Q: The target is a siderophore-interacting protein from a Chloroflexota bacterium.

Target sequence: MMVPEPRSLQLTVGHVHDLTPRMREISLVVPAPGQFAYLPGQDVSLGFTALDGTAVRRRYSIRRFSSERGLLDIDVVMHGDGPGMRWAQNVSEGMPIEAIAPRGKITLAEGAAWHLFAGDATAVPAAFAMMEAVPEGMPAFGFFLVDDANERQLLEANGNRRTIQWRYQSVEADPGAALAAAIGGTSLPPTAGQAYLAGEVGLVSALKAGLLLRGWTGDRIAAKAYWNRGRANAGHGEPEQKAS

Starting minibinder: MYINVYYLSEDRVLVILFNKPPDDPRYRIVKAGVLEGDADELVEAVRELAKRLGIPITVFRPR

Folding the sequences together gives this model.
Amino acid sequence: MMVPEPRSLQLTVGHVHDLTPRMREISLVVPAPGQFAYLPGQDVSLGFTALDGTAVRRRYSIRRFSSERGLLDIDVVMHGDGPGMRWAQNVSEGMPIEAIAPRGKITLAEGAAWHLFAGDATAVPAAFAMMEAVPEGMPAFGFFLVDDANERQLLEANGNRRTIQWRYQSVEADPGAALAAAIGGTSLPPTAGQAYLAGEVGLVSALKAGLLLRGWTGDRIAAKAYWNRGRANAGHGEPEQKAS
Amino acid sequence: MYINVYYLSEDRVLVILFNKPPDDPRYRIVKAGVLEGDADELVEAVRELAKRLGIPITVFRPR
């Protein structure tokens, strides 16, 4: 089935609630939800006005969509002070937001015998959406680096073949190395799997390099750098035009 | 004019008024508002008003 073309939508904020101290779920009402389709892993591009009046866009992974409820959920990492963060901090029910959706090319791969997801907090929403779509009985593994244990989330697994390991920046001297070691210390199936790496550019690069050293080929690694550490205004979510 | 109604909670609904059918890509939101009270009673009140005014209405499921 072909994926529908991205469309311009006028969305309205419905629900807002915090999943963790630093992860906010925002439900967006969709005017004609019967015309909307997406694949897990895809995102929505929201339009904002920056403080200097310029138009900016930020991408957020689609965590969930319900045609019956008319709701499209995104999970936003509450970090930094960019336009998306300011919007997410100040949203309330009824606020309008312009969107282009669905977007994104990294979706659950066909033909893989099992799936591996890894990255920082910004990777979790897409990873969870994709892990929920993995067929029952097929193994799926998650490895996520978050600030501390209060940032863990429970994935309500369908089919019992989901394992998630968390590593915490608050307790690790070298958090990226700790996450890579968690992957390396896990007994993964011997058949060919598919990996999905996302988050801060340095973390993604290190995780990819580790998989390649373990014998993964590049065609089995989907990697997406969402942000670059080192700036107070570094966004959470993929910049519209800066995909790596 | 066209109305969509969304359940936000047991006590809140979002009502959106459009100038065109919402599946027309040129639609515009004329007004949006959150109503507070028993959501099922509010939905029925909006349905009754829409019927009286001859305005098509779509109500989405609460869950």

A: All structures and binding effects here are model predictions, so experiments might show something different.

Q: What does R12->H do to the binder?

A: It is predicted to be strongly deleterious. Binder R12, on the second strand, lies against target E93 and forms a salt bridge with it. With histidine, the model cannot place the binder reliably. Histidine is shorter and mostly uncharged, so it probably cannot replace that pairing.

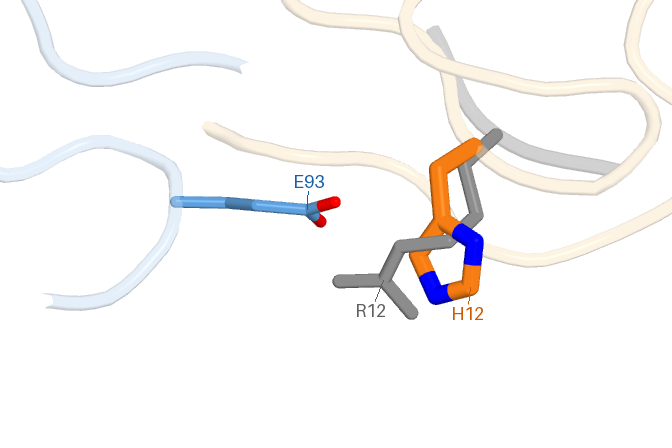
R12->H beside target E93, with the old side chain in gray, the new one in orange and the target in blue. These views use one predicted model apiece and draw its polar contacts as dashes; only those that persist from model to model count as bonds in the text.

Q: What about N4->E, on the binder's first strand?

A: This scores far below the starting design. Binder N4 hydrogen-bonds to the backbone of target P31, whereas the variant has no dependable bound arrangement. Asparagine can donate a hydrogen bond to a backbone carbonyl and charged glutamate cannot, which may be the reason.

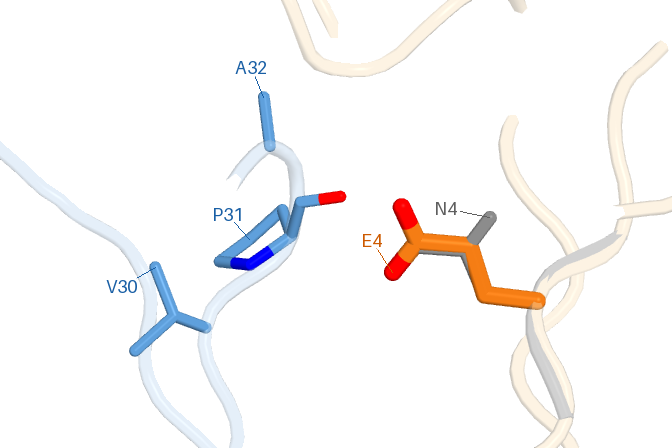
N4->E, with the variant laid onto the earlier pose, near target V30, P31 and A32.

Q: And N4->H/R12->K together?

A: The pair is predicted to be deleterious. Binder H4 still bonds to the target's P31 backbone, and binder K12 keeps the salt bridge to target E93 but no longer rests against it. That lost packing could matter, though this trial cannot separate the substitutions.

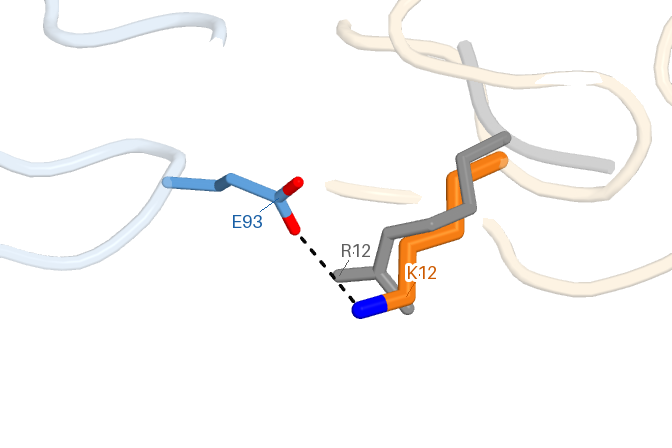
R12->K beside target E93.

Q: How does L14->V fare?

A: It is predicted to be neutral, so the starting sequence remains the working design. On the binder's second strand, leucine touches target T12 and V29, while the smaller valine reaches only V29. Nearby contacts rearrange, with binder Y6 moving its hydrogen bond from the backbone of target V30 to that of P31. Gains and losses may roughly cancel.

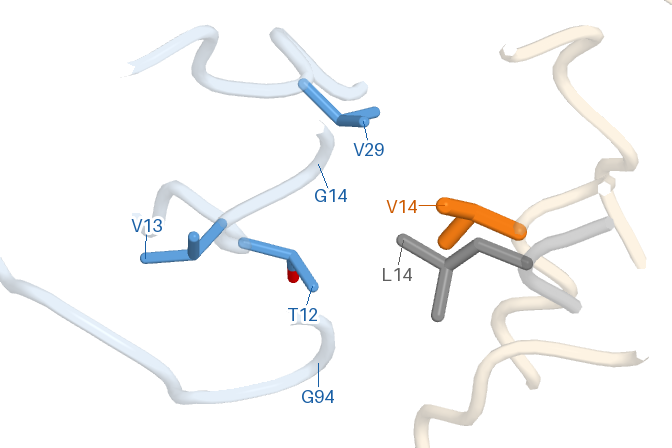
L14->V with target T12, V13, G14, V29 and G94.

Q: What happens with P62->R, in the binder's tail?

A: It scores above the working design and is carried forward. Proline and arginine both only graze target R69, although binder D23 gains a backbone hydrogen bond to target Q35 elsewhere. The local contacts do not explain the gain; added positive charge or a freer backbone might contribute.

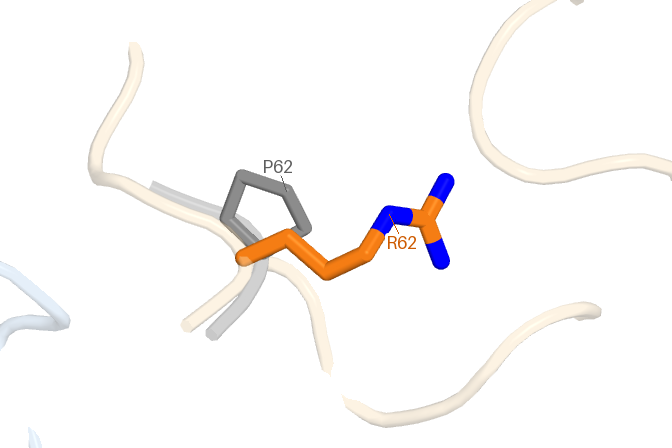
P62->R, with no target residue close enough to be drawn.

Q: And R63->W, next to it?

A: By the model, this variant is less likely to bind. Tryptophan settles against target R69, which the binder's arginine hardly reaches, so the contacts alone do not account for the drop. Losing a positive charge or exposing a large hydrophobic ring may outweigh the added contact.

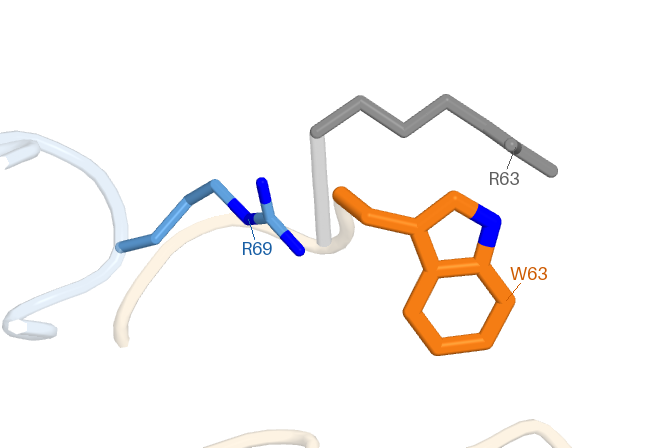
R63->W beside target R69.

Q: What does Y27->L do?

A: The predicted effect is neutral, and tyrosine stays. From a binder loop, Y27 contacts target Q10 and P31. Leucine keeps only P31, and the backbone bond from binder D23 to target Q35 disappears, suggesting that neither lost interaction is essential.

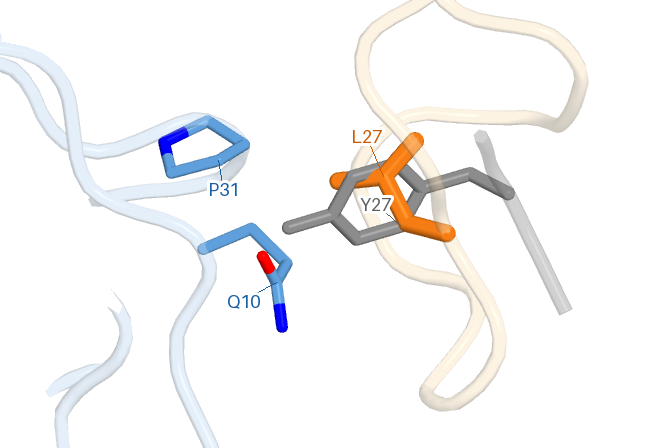
Y27->L with target Q10 and P31.

Q: How about Y27->H?

A: It scores level with the working design and is not kept. Like leucine, histidine stays against target P31 while the contact with target Q10 and the bond to Q35 are lost. A smaller ring seems sufficient to cover the proline.

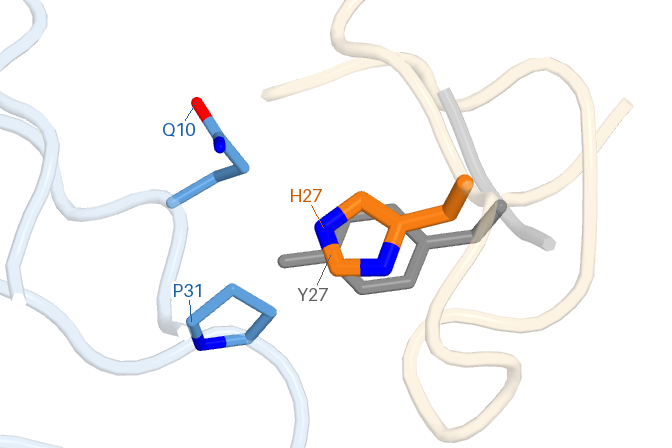
Y27->H with target Q10 and P31.

Q: Back in the tail, what comes of R61->E?

A: The model predicts a deleterious effect. Either residue lies against target E68 and makes a backbone-to-backbone hydrogen bond with it, and the variant adds contact between binder R63 and target R69. The likely cost is electrostatic, since a negative side chain now sits beside the target's glutamate.

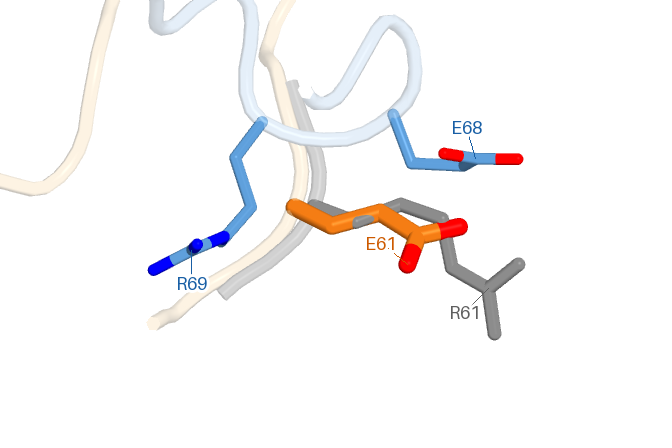
R61->E with target E68 and R69.

Q: What about Y27->Q?

A: This trial scores far below the working design. Glutamine keeps contact with target P31, loses Q10 and adds a hydrogen bond to the target's A32 backbone. Losing Q10 is an unlikely cause, since leucine and histidine lose it too. Perhaps a flexible polar amide covers the proline less well than a ring or a hydrophobic branch.

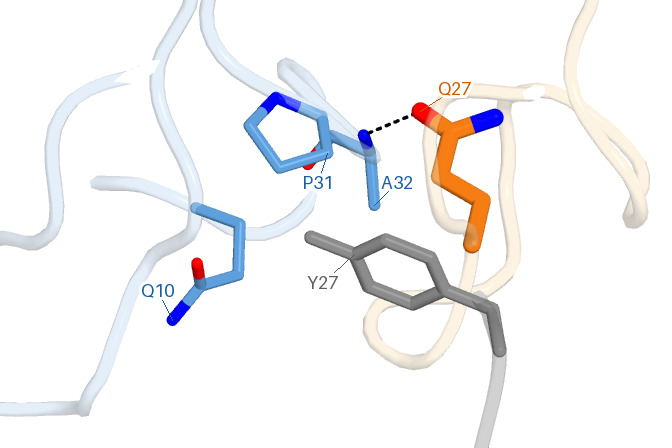
Y27->Q with target Q10, P31 and A32.

Q: And V34->H, on the binder's third strand?

A: It is predicted to be deleterious. Valine sits against target E93, whereas histidine only brushes it. A compact, beta-branched residue probably suits both the strand and the available space better.

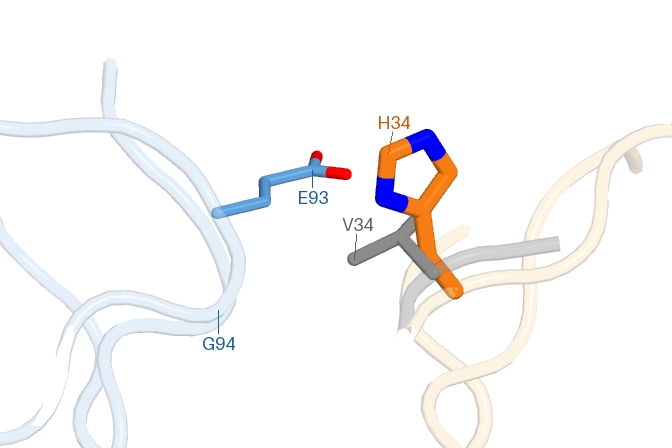
V34->H with target E93 and G94.

Q: What follows from Y6->K?

A: The variant is much less likely to bind, by the model. Binder Y6, on the first strand, lies over target V29 and G70 and hydrogen-bonds to the V30 backbone. With lysine the binder shifts, and its K6 bonds to the backbones of target E132 and V134, near the like charge of target R162. Binder N4, L14 and D23 lose their links to target P31, V29 and the Q35 hydrogen-bond partner, respectively. The tyrosine's ring and hydroxyl appear to anchor the original placement.

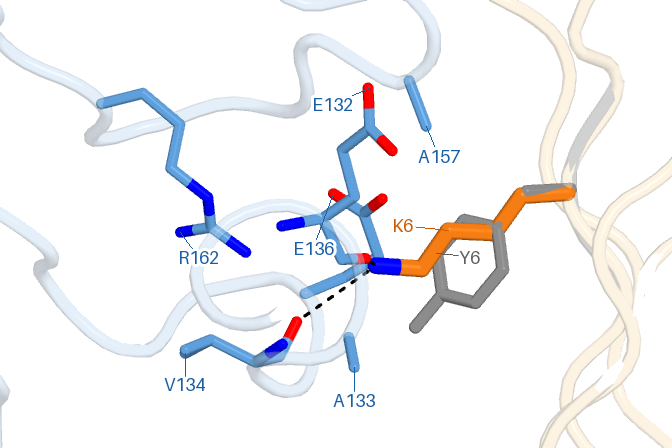
Y6->K, with the old binder laid onto the new pose, among target E132, A133, V134, E136, A157 and R162.

Q: How does E36->K compare?

A: It is predicted to be beneficial and joins P62->R in the working design. Neither residue at this third-strand position makes lasting contact with the target, so contacts offer no explanation. The charge reversal might improve longer-range attraction to target E68 and E93, or act within the binder itself.

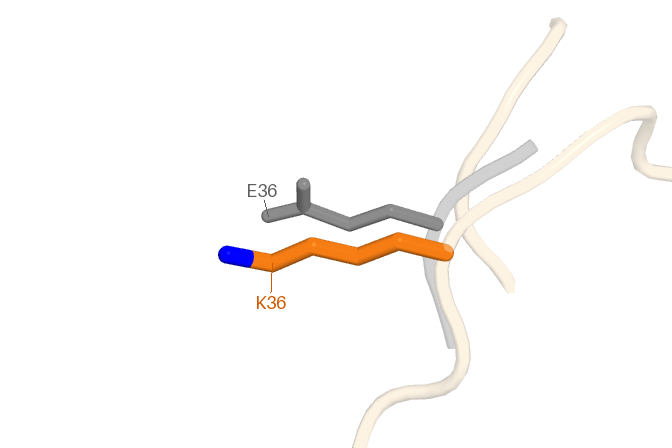
E36->K, with no target residue close enough to be drawn.

Q: What about L42->A, in the binder's helix?

A: The prediction is neutral, and leucine is retained. Neither side chain engages the target consistently, which fits the lack of effect from shortening it.

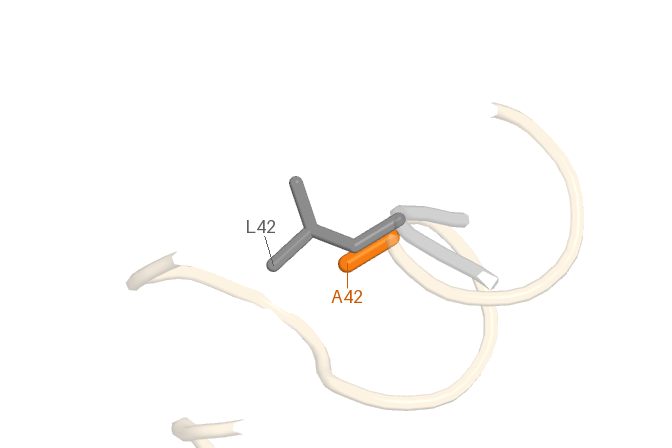
L42->A, with no target residue close enough to be drawn.

Q: What does V34->Y/F60->Y give?

A: Together they score far below the working design. Binder Y34 keeps contact with target E93, adds G94 and hydrogen-bonds to the target backbone at V13, G14 and G94, while binder L8 loses touch with E93. In the binder's tail, F60 nestles among target P33, E68, R69 and G70, but Y60 loses G70. Extra bulk at either site may disturb the fit despite the new bonds, and neither substitution can be singled out.

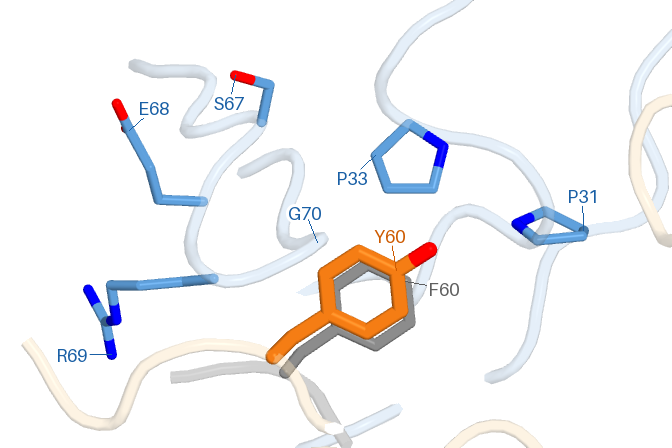
F60->Y with target P31, P33, S67, E68, R69 and G70.

Q: And N4->L/Y27->H?

A: This combination is predicted to be strongly deleterious. Binder L4 touches target P31 but cannot make asparagine's side-chain hydrogen bond. Binder H27 still touches target Q10, without the backbone bond to it or the contact with P31. Binder Y6 also trades its bond to target V30 for one to H15. Since Y27->H alone is neutral in an earlier working design, N4->L is the likelier cause, though the two may interact.

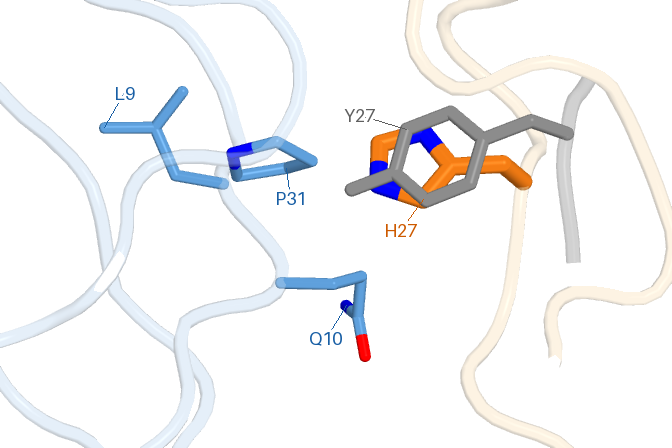
Y27->H with target L9, Q10 and P31.

Q: What happens with D23->E/R61->K?

A: By the model, this design is more likely to bind, and both substitutions are kept. In a binder loop, the longer E23 retains contact with target Q35, bonds to it through the binder backbone and also reaches target A32. Binder K61 preserves the positive charge, packing and backbone bond at target E68. The extra reach is a plausible benefit, but the trial isolates neither change.

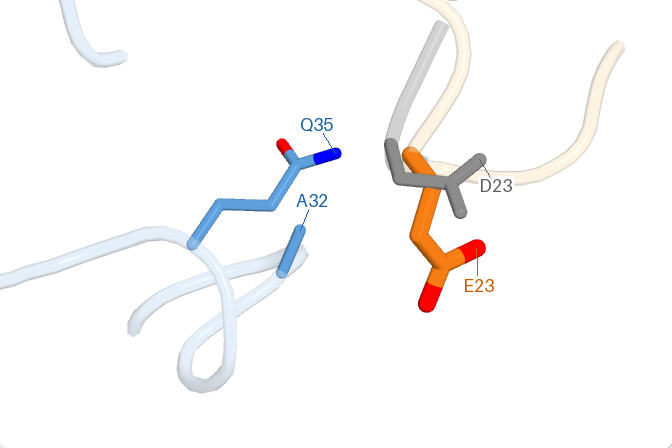
D23->E with target A32 and Q35.

Q: Which design is best overall?

A: The one carrying D23->E/E36->K/R61->K/P62->R, which scores far above the start and has a confidently predicted interface.

Final sequence: MYINVYYLSEDRVLVILFNKPPEDPRYRIVKAGVLKGDADELVEAVRELAKRLGIPITVFKRR

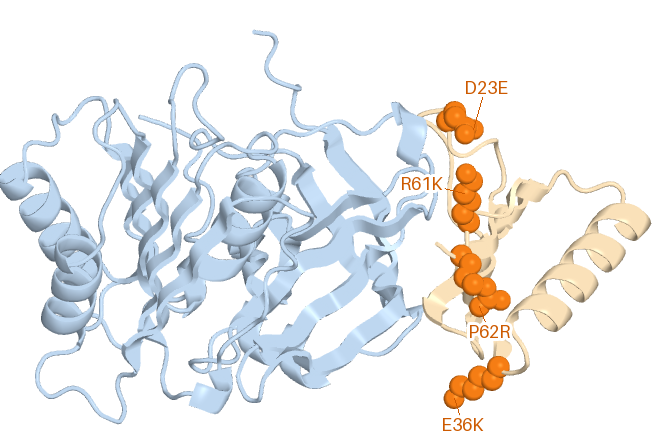
The whole final complex, with the target in pale blue, the binder in pale orange and side chains that differ from the start as orange spheres.

Q: What does this target want from a binder?

A: The predictions favor a hydrogen-bond donor at binder position 4, preferably asparagine, and tyrosine at 6, engaging the target stretch from V29 to P31. Binder F18, P22 and Y27 also cover target P31, with leucine or histidine tolerated at 27, and either leucine or valine at binder position 14 meets target V29. Around target E93, they favor arginine at binder position 12 and compact valine at 34.

In the binder's tail, the favored arrangement is F60 against target P33 and E68 through G70, followed by positive residues at binder positions 61 to 63. Binder K36 is also favored, as is E23 together with K61.

The predictions argue against acidic residues at binder positions 4 and 61, lysine at 6, histidine at 12 or 34, glutamine at 27 and tryptophan at 63. They favor preserving the existing fit and charge pairing over simply adding contacts or hydrogen bonds.